The target was purine nucleoside phosphorylase from Actinomycetota.

Target sequence: MARLLFTSRHFGSLANPLKSESAKQLSQLIGKPIYFMNQSHGNEIAVVDEMSSPSGAVFDGDGVVTDKANVALAVQVADCLPLLLHSKNVVAAVHVGRKGLLNKVALAALDQMKTMGASQITGVVGPHICGNCYEVDPEMYSQITKEHPATGGKNNYLNLFAGLKDQLNEIKITDLGMCTKENPDYFSHRADATLGRQVGVISL

Starting minibinder sequence: MDRLSPVVASVEPVPVPRQDGRPPRAARDRVRLRSGRPPLPVVLVDDDGPEPLTSRPRVEPGRLTITVRRGRRRVESSLNLPPP

Co-folded model of the target and the binder:
Amino acid sequence: MARLLFTSRHFGSLANPLKSESAKQLSQLIGKPIYFMNQSHGNEIAVVDEMSSPSGAVFDGDGVVTDKANVALAVQVADCLPLLLHSKNVVAAVHVGRKGLLNKVALAALDQMKTMGASQITGVVGPHICGNCYEVDPEMYSQITKEHPATGGKNNYLNLFAGLKDQLNEIKITDLGMCTKENPDYFSHRADATLGRQVGVISL
Amino acid sequence: MDRLSPVVASVEPVPVPRQDGRPPRAARDRVRLRSGRPPLPVVLVDDDGPEPLTSRPRVEPGRLTITVRRGRRRVESSLNLPPP
Repeated sequence: MARLLFTSRHFGSLANPLKSESAKQLSQLIGKPIYFMNQSHGNEIAVVDEMSSPSGAVFDGDGVVTDKANVALAVQVADCLPLLLHSKNVVAAVHVGRKGLLNKVALAALDQMKTMGASQITGVVGPHICGNCYEVDPEMYSQITKEHPATGGKNNYLNLFAGLKDQLNEIKITDLGMCTKENPDYFSHRADATLGRQVGVISL
Repeated sequence: MDRLSPVVASVEPVPVPRQDGRPPRAARDRVRLRSGRPPLPVVLVDDDGPEPLTSRPRVEPGRLTITVRRGRRRVESSLNLPPP
């Protein structure tokens, strides 16, 4: 029973949430302080309690988890998978790129949610680069598909959602079916090297 | 659900892709704002039961509420509307 929202490029970029007018507007729209991450394609998980204004509320990590109903969590993307995890009493926002699949950031977030008493966890993946668009060089393709065979496609194309779904095989995750490279409504680093970011947001 | 707000122009359901041949596990609505503001997608997720998810928007002064149903279960989510 979670509340989820995904922005597009038309809402404005959330690449720098401390300086962003769009981040203030989003917090007002949600009616809750929003906690963002300083994402590094790592696997660190931040835990958020009841805290101050979203201004200055940025945590190091690629996953953020809370059991507090009065806050919202955000993940910034421009091709990577914005994974929003939900249970009755715990929610998470997770940044899953190619490196995130290898370093198991989503499993780390899932483990943190279980430590906080979560059960019956489900997930939603918003706008990301799809398997028809995410071509990588042959060495990277081989490296990824060796450990994550479900990512494999034709001509060195990777389906990161398929890999994530297989990695998180104990839960159900839903792909909303929006490709950031094919759909001009979204920021895509692959498409034009943009620094712009949309976000996925989750709250209890 | 029409022009009850100086900010919200319309709320429209958006299809969520079926996965594994099952009914969608999410209800998605596109919120269109007045004055050329970009639309906002709202997603509510409930994975309990085989019944389909349905959504019903209600626009109130300064607030948009979306009610999602699955069988006999009912959940509400609300957004604070920006000023006009």

Every structure and every effect on binding described here was a computational prediction, not a measurement.

The first mutant changed the binder's N to W at position 80, and its predicted hold on the target was weaker. N80 had rested against target L29 and hydrogen-bonded to the backbone of Q28 and L29. With tryptophan, no reliable binding arrangement emerged, perhaps because the bulky ring could not replace a small polar amide. The starting design remained the reference, the best design so far.

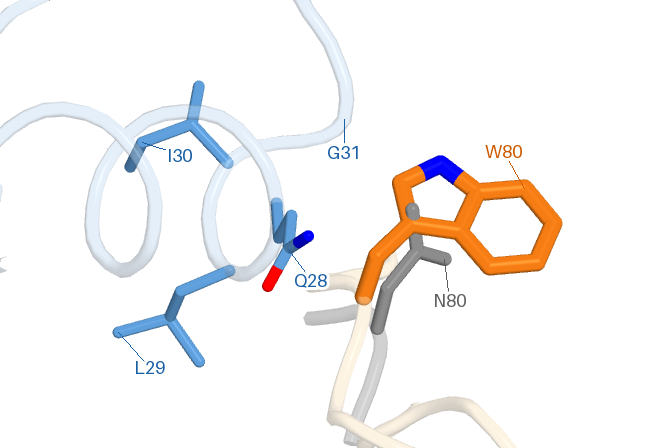
N to W at position 80 near target Q28, L29, I30 and G31, with the old side chain gray, the new one orange and target residues blue. These views use one predicted model apiece and draw its polar contacts as dashes; some don't hold up in repeat predictions, and the text doesn't count them.

With S to A at position 77, the binder was predicted to hold the target less firmly. S77 had lain against target R3, whereas the mutant could not be placed with confidence. Alanine lacks serine's hydroxyl, which may have suited that charged neighbor. Serine stayed.

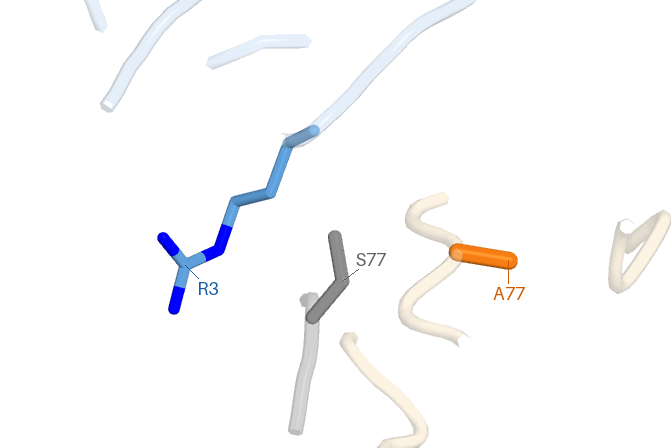
S to A at position 77, overlaid beside target R3.

Changing S to G at position 5 brought a gain in predicted complex formation. Neither residue made a consistent contact with the target from this loop, so the contacts did not explain the result. G5 became part of the reference.

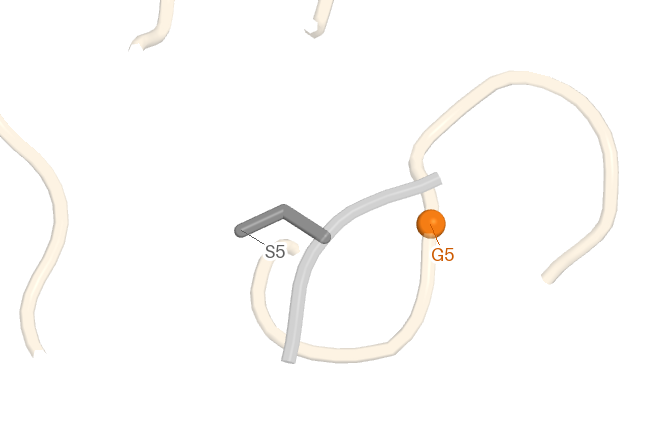
S to G at position 5, with no target residue close enough to draw.

The binder with P to F at position 39 was a far weaker predicted hit than the reference. P39 sat in strand 3 without a regular partner on the target, and the mutant's placement was uncertain. No lost proline contact explained this, though the large ring may have been hard to accommodate in that arrangement. The mutation was dropped.

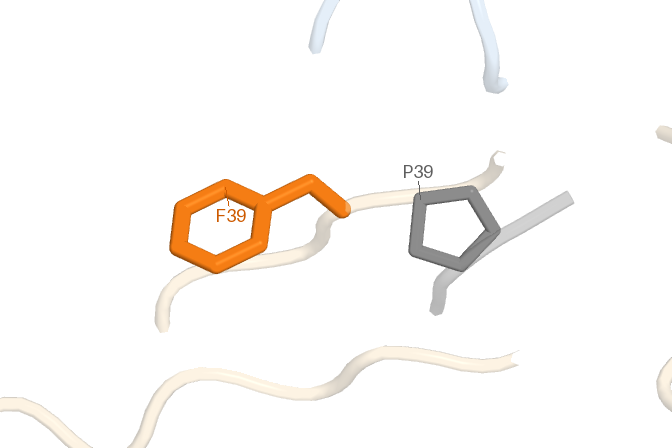
P to F at position 39, with no target residue within drawing range.

In the mutant with P to V at position 38, the modelled hold was far stronger. P38 had only grazed target H10, while V38 lay against it and formed a backbone-to-backbone hydrogen bond with it. Valine has the backbone NH that proline lacks and favors extended strands, which plausibly helped the pairing.

The binder also shifted. Its L33 reached target L29, and its R37 met target F11 and bonded to that residue's backbone. Binder R25, L40 and S77 lost their packing against target T122, L29 and R3, respectively. V38 joined G5 in the reference.

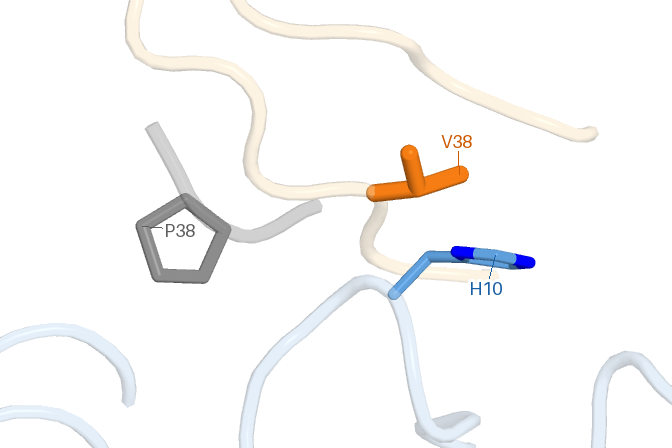
P to V at position 38, overlaid beside target H10.

With Q to A at position 19, the binder was expected to grip far less firmly. From its loop, Q19 had touched target T174 and hydrogen-bonded to the backbone of D175. The mutant had no dependable placement, probably because a methyl group offers neither that reach nor an amide. Glutamine was retained.

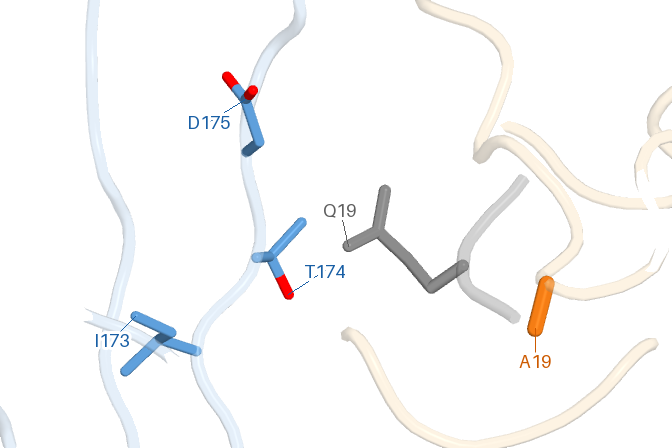
Q to A at position 19, overlaid near target I173, T174 and D175.

The computed consequence of S to M at position 77 was a large loss of binding. In this reference, S77 only brushed target M1 and R3, yet methionine left the complex unresolved. Since alanine had also done worse, bulk alone seemed an unlikely cause, and a preference for a small polar residue fitted both results. The reference stood.

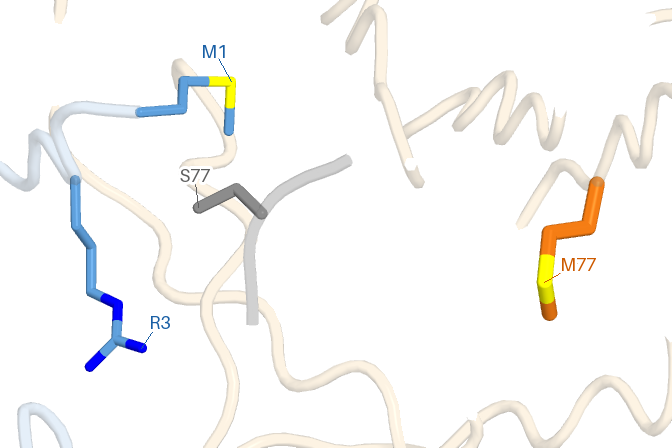
S to M at position 77, overlaid near target M1 and R3.

The mutant carrying N to M at position 80 was a much weaker predicted binder. N80 had nestled against target L29 and paired with its backbone, but no convincing arrangement was found with methionine. Like tryptophan, methionine could in principle keep a backbone bond, so both results suggested that asparagine's compact, polar side chain mattered. N80 stayed.

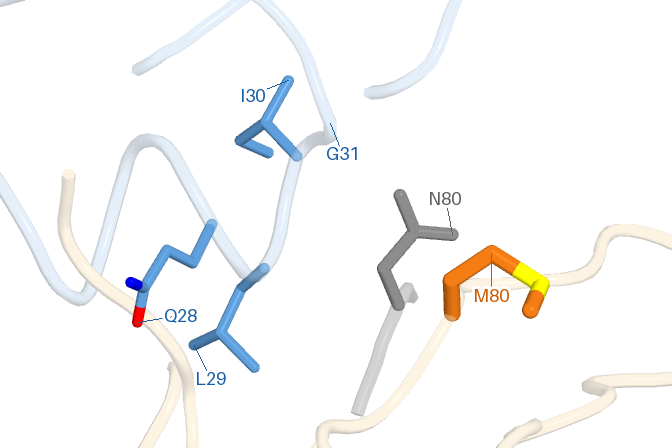
N to M at position 80, overlaid near target Q28, L29, I30 and G31.

After R to K at position 28, the predicted hold was far weaker. R28, in strand 2, had leaned on target M178, and the lysine mutant could not be reliably positioned. The positive charge was preserved, so arginine's reach or flat guanidinium group probably mattered. Lysine was discarded.

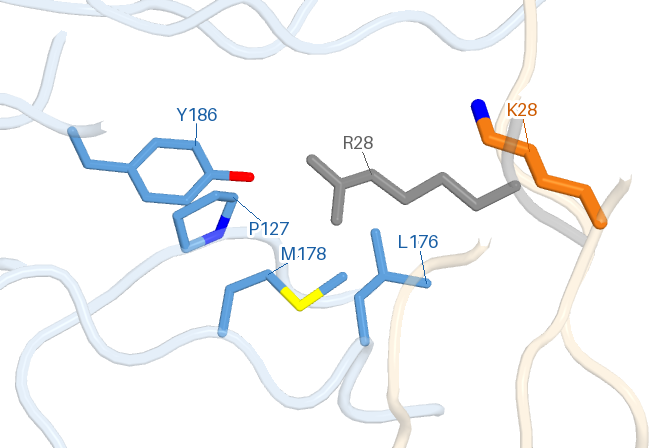
R to K at position 28, overlaid near target P127, L176, M178 and Y186.

With R to W at position 28, the modelled binder held on far less firmly. Tryptophan often packs well against methionine, but no trustworthy contact replaced arginine's with target M178. Apparently neither a flat surface alone nor a charge alone was enough, and R28 remained.

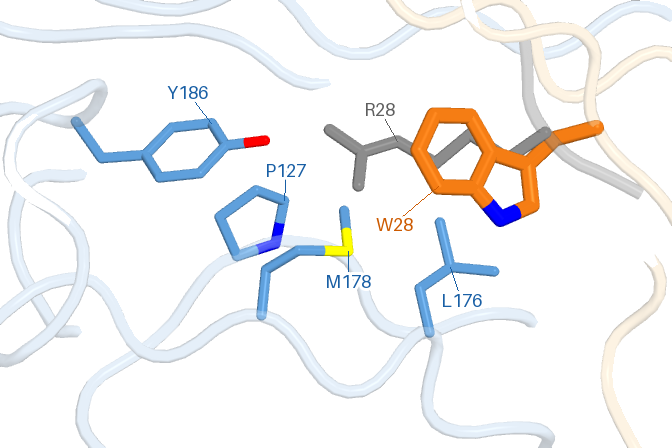
R to W at position 28 near target P127, L176, M178 and Y186.

Changing D to Y at position 20 caused a large loss in predicted complex formation. The loop residue D20 had formed a salt bridge with target K165. Neutral tyrosine could not supply that charge pairing, a likely reason the mutant found no clear site. Aspartate was kept.

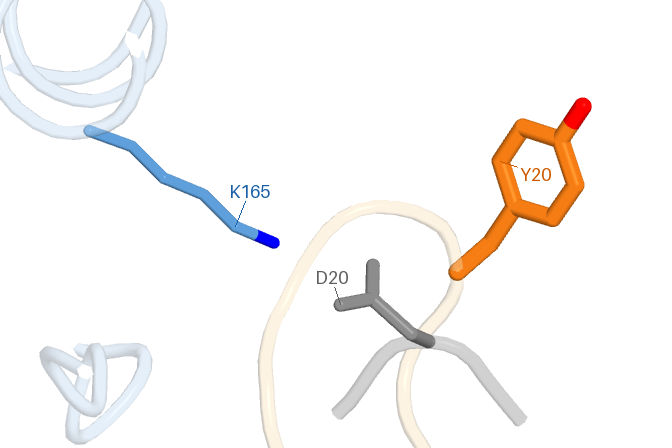
D to Y at position 20, overlaid beside target K165.

The binder with L to V at position 79 was a far weaker computed hit. L79, in strand 6, had made a hydrophobic contact with target L5, whereas the mutant's placement was doubtful. Valine is also nonpolar, but it is shorter and may not have spanned the gap. Leucine stayed.

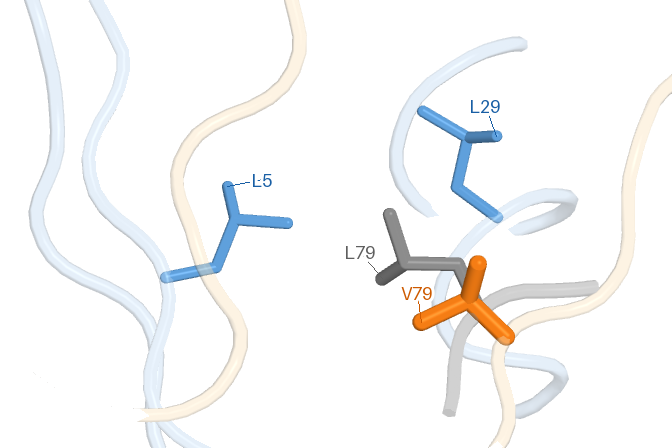
L to V at position 79, overlaid near target L5 and L29.

When P to F at position 39 was tried on the reference containing V38, the predicted hold was stronger. P39 now lay against target L5, F11 and L29, and phenylalanine kept the contacts with F11 and L29. Binder V38 gained a hydrogen bond from its backbone to target S8, and binder N80 regained one to the backbone of target Q28, while binder L33 left target L29.

The same mutation had done far worse before. The shift accompanying V38 had presumably brought position 39 onto a hydrophobic patch suited to an aromatic ring. F39 was carried forward.

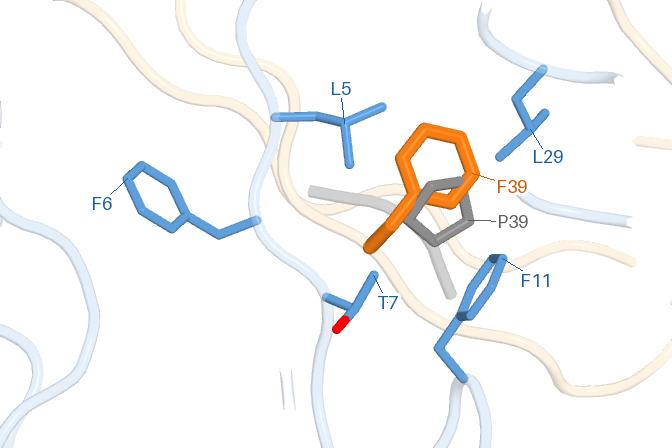
P to F at position 39 near target L5, F6, T7, F11 and L29.

With D to V at position 46, the binder was predicted to hold much less firmly. Neither loop residue touched the target consistently, but the binder moved. Its L79 gained target L29, while its P17 left target G177, its Q19 lost the bond to target D175, and its D20 lost the salt bridge to target K165. The harm thus appeared indirect, perhaps through altered loop shape. D46 was retained.

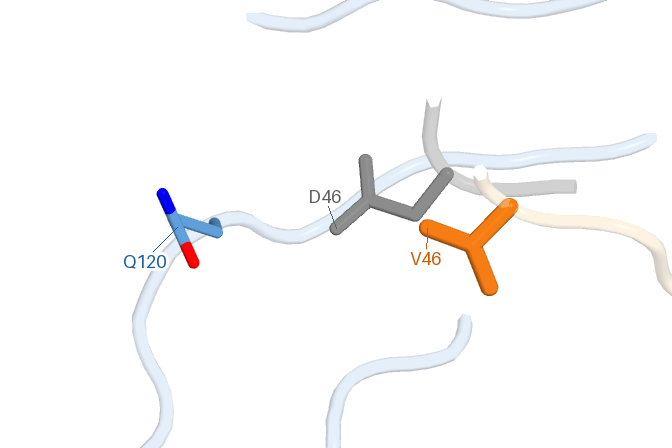
D to V at position 46 near target Q120.

The result of R to I at position 37 was a large loss in computed binding. R37 had contacted target F11 and Q25 and hydrogen-bonded to S22 and the F11 backbone. Isoleucine kept only the packing against F11. The binder shifted too, separating its P17 from target L176 and its Q19 from target T174 and D175. Arginine's long polar side chain may therefore have helped set the overall orientation, and it stayed.

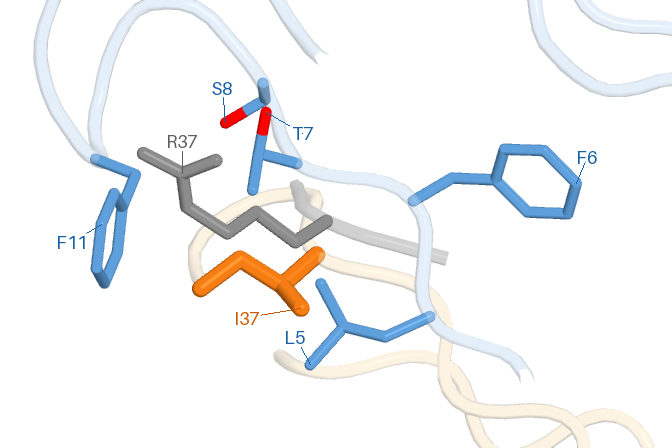
R to I at position 37, overlaid near target L5, F6, T7, S8 and F11.

The binder with A to V at position 26 was a predicted hit comparable to the reference. Both residues merely skimmed target V124, T174 and L176 from strand 2, so the extra carbons apparently added little. Binder L79 gained contact with target L29, and binder R25 lost its packing against target K172. The reference kept alanine.

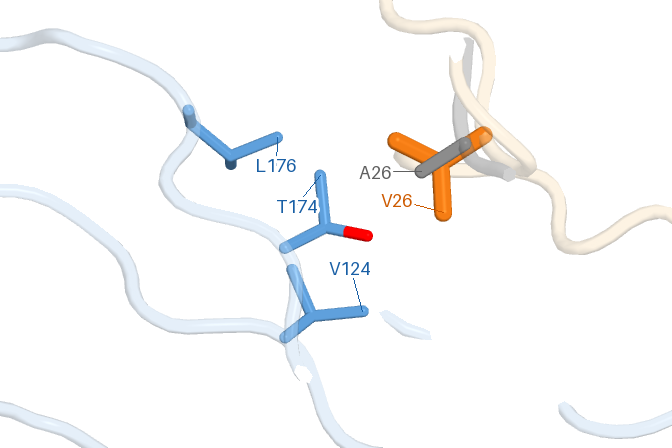
A to V at position 26 near target V124, T174 and L176.

The best design overall combined S to G at position 5, P to V at position 38 and P to F at position 39. It had a confidently modelled interface and was predicted to bind far better than the start.

Final sequence: MDRLGPVVASVEPVPVPRQDGRPPRAARDRVRLRSGRVFLPVVLVDDDGPEPLTSRPRVEPGRLTITVRRGRRRVESSLNLPPP

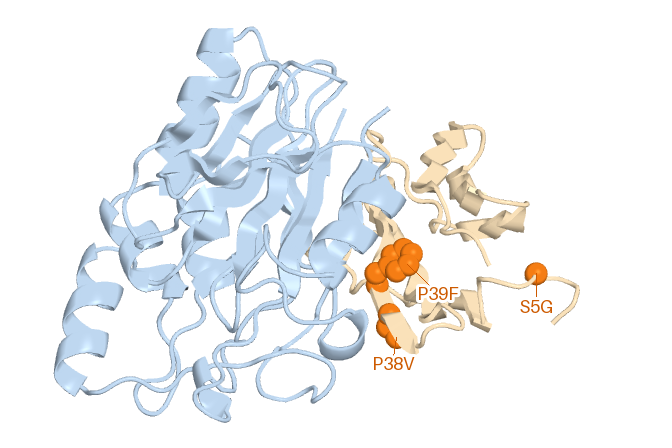
The final complex, with the target pale blue, the binder pale orange and side chains differing from the start as orange spheres.

For this target, the predictions favored a binder strand running along the N-terminal segment, with binder V38, L40 and V42 pairing backbones with target H10, F6 and L4. They preferred strand-forming valine to proline at position 38 and, only with that in place, an aromatic ring at 39 against target F11 and L29. Position 37 called for a long hydrogen-bonding side chain. Glycine at 5 was favored without an evident contact.

Elsewhere, the predictions favored glutamine at 19 reaching the backbone of target D175, an acid at 20 facing K165, arginine at 28 against M178, leucine at 79 against L5, and small polar residues at 77 and 80. They argued against replacing these polar residues with hydrophobic ones, against assuming that conservative swaps at 28 or 79 were safe, and against treating binder D46 as expendable because it lacked a lasting contact.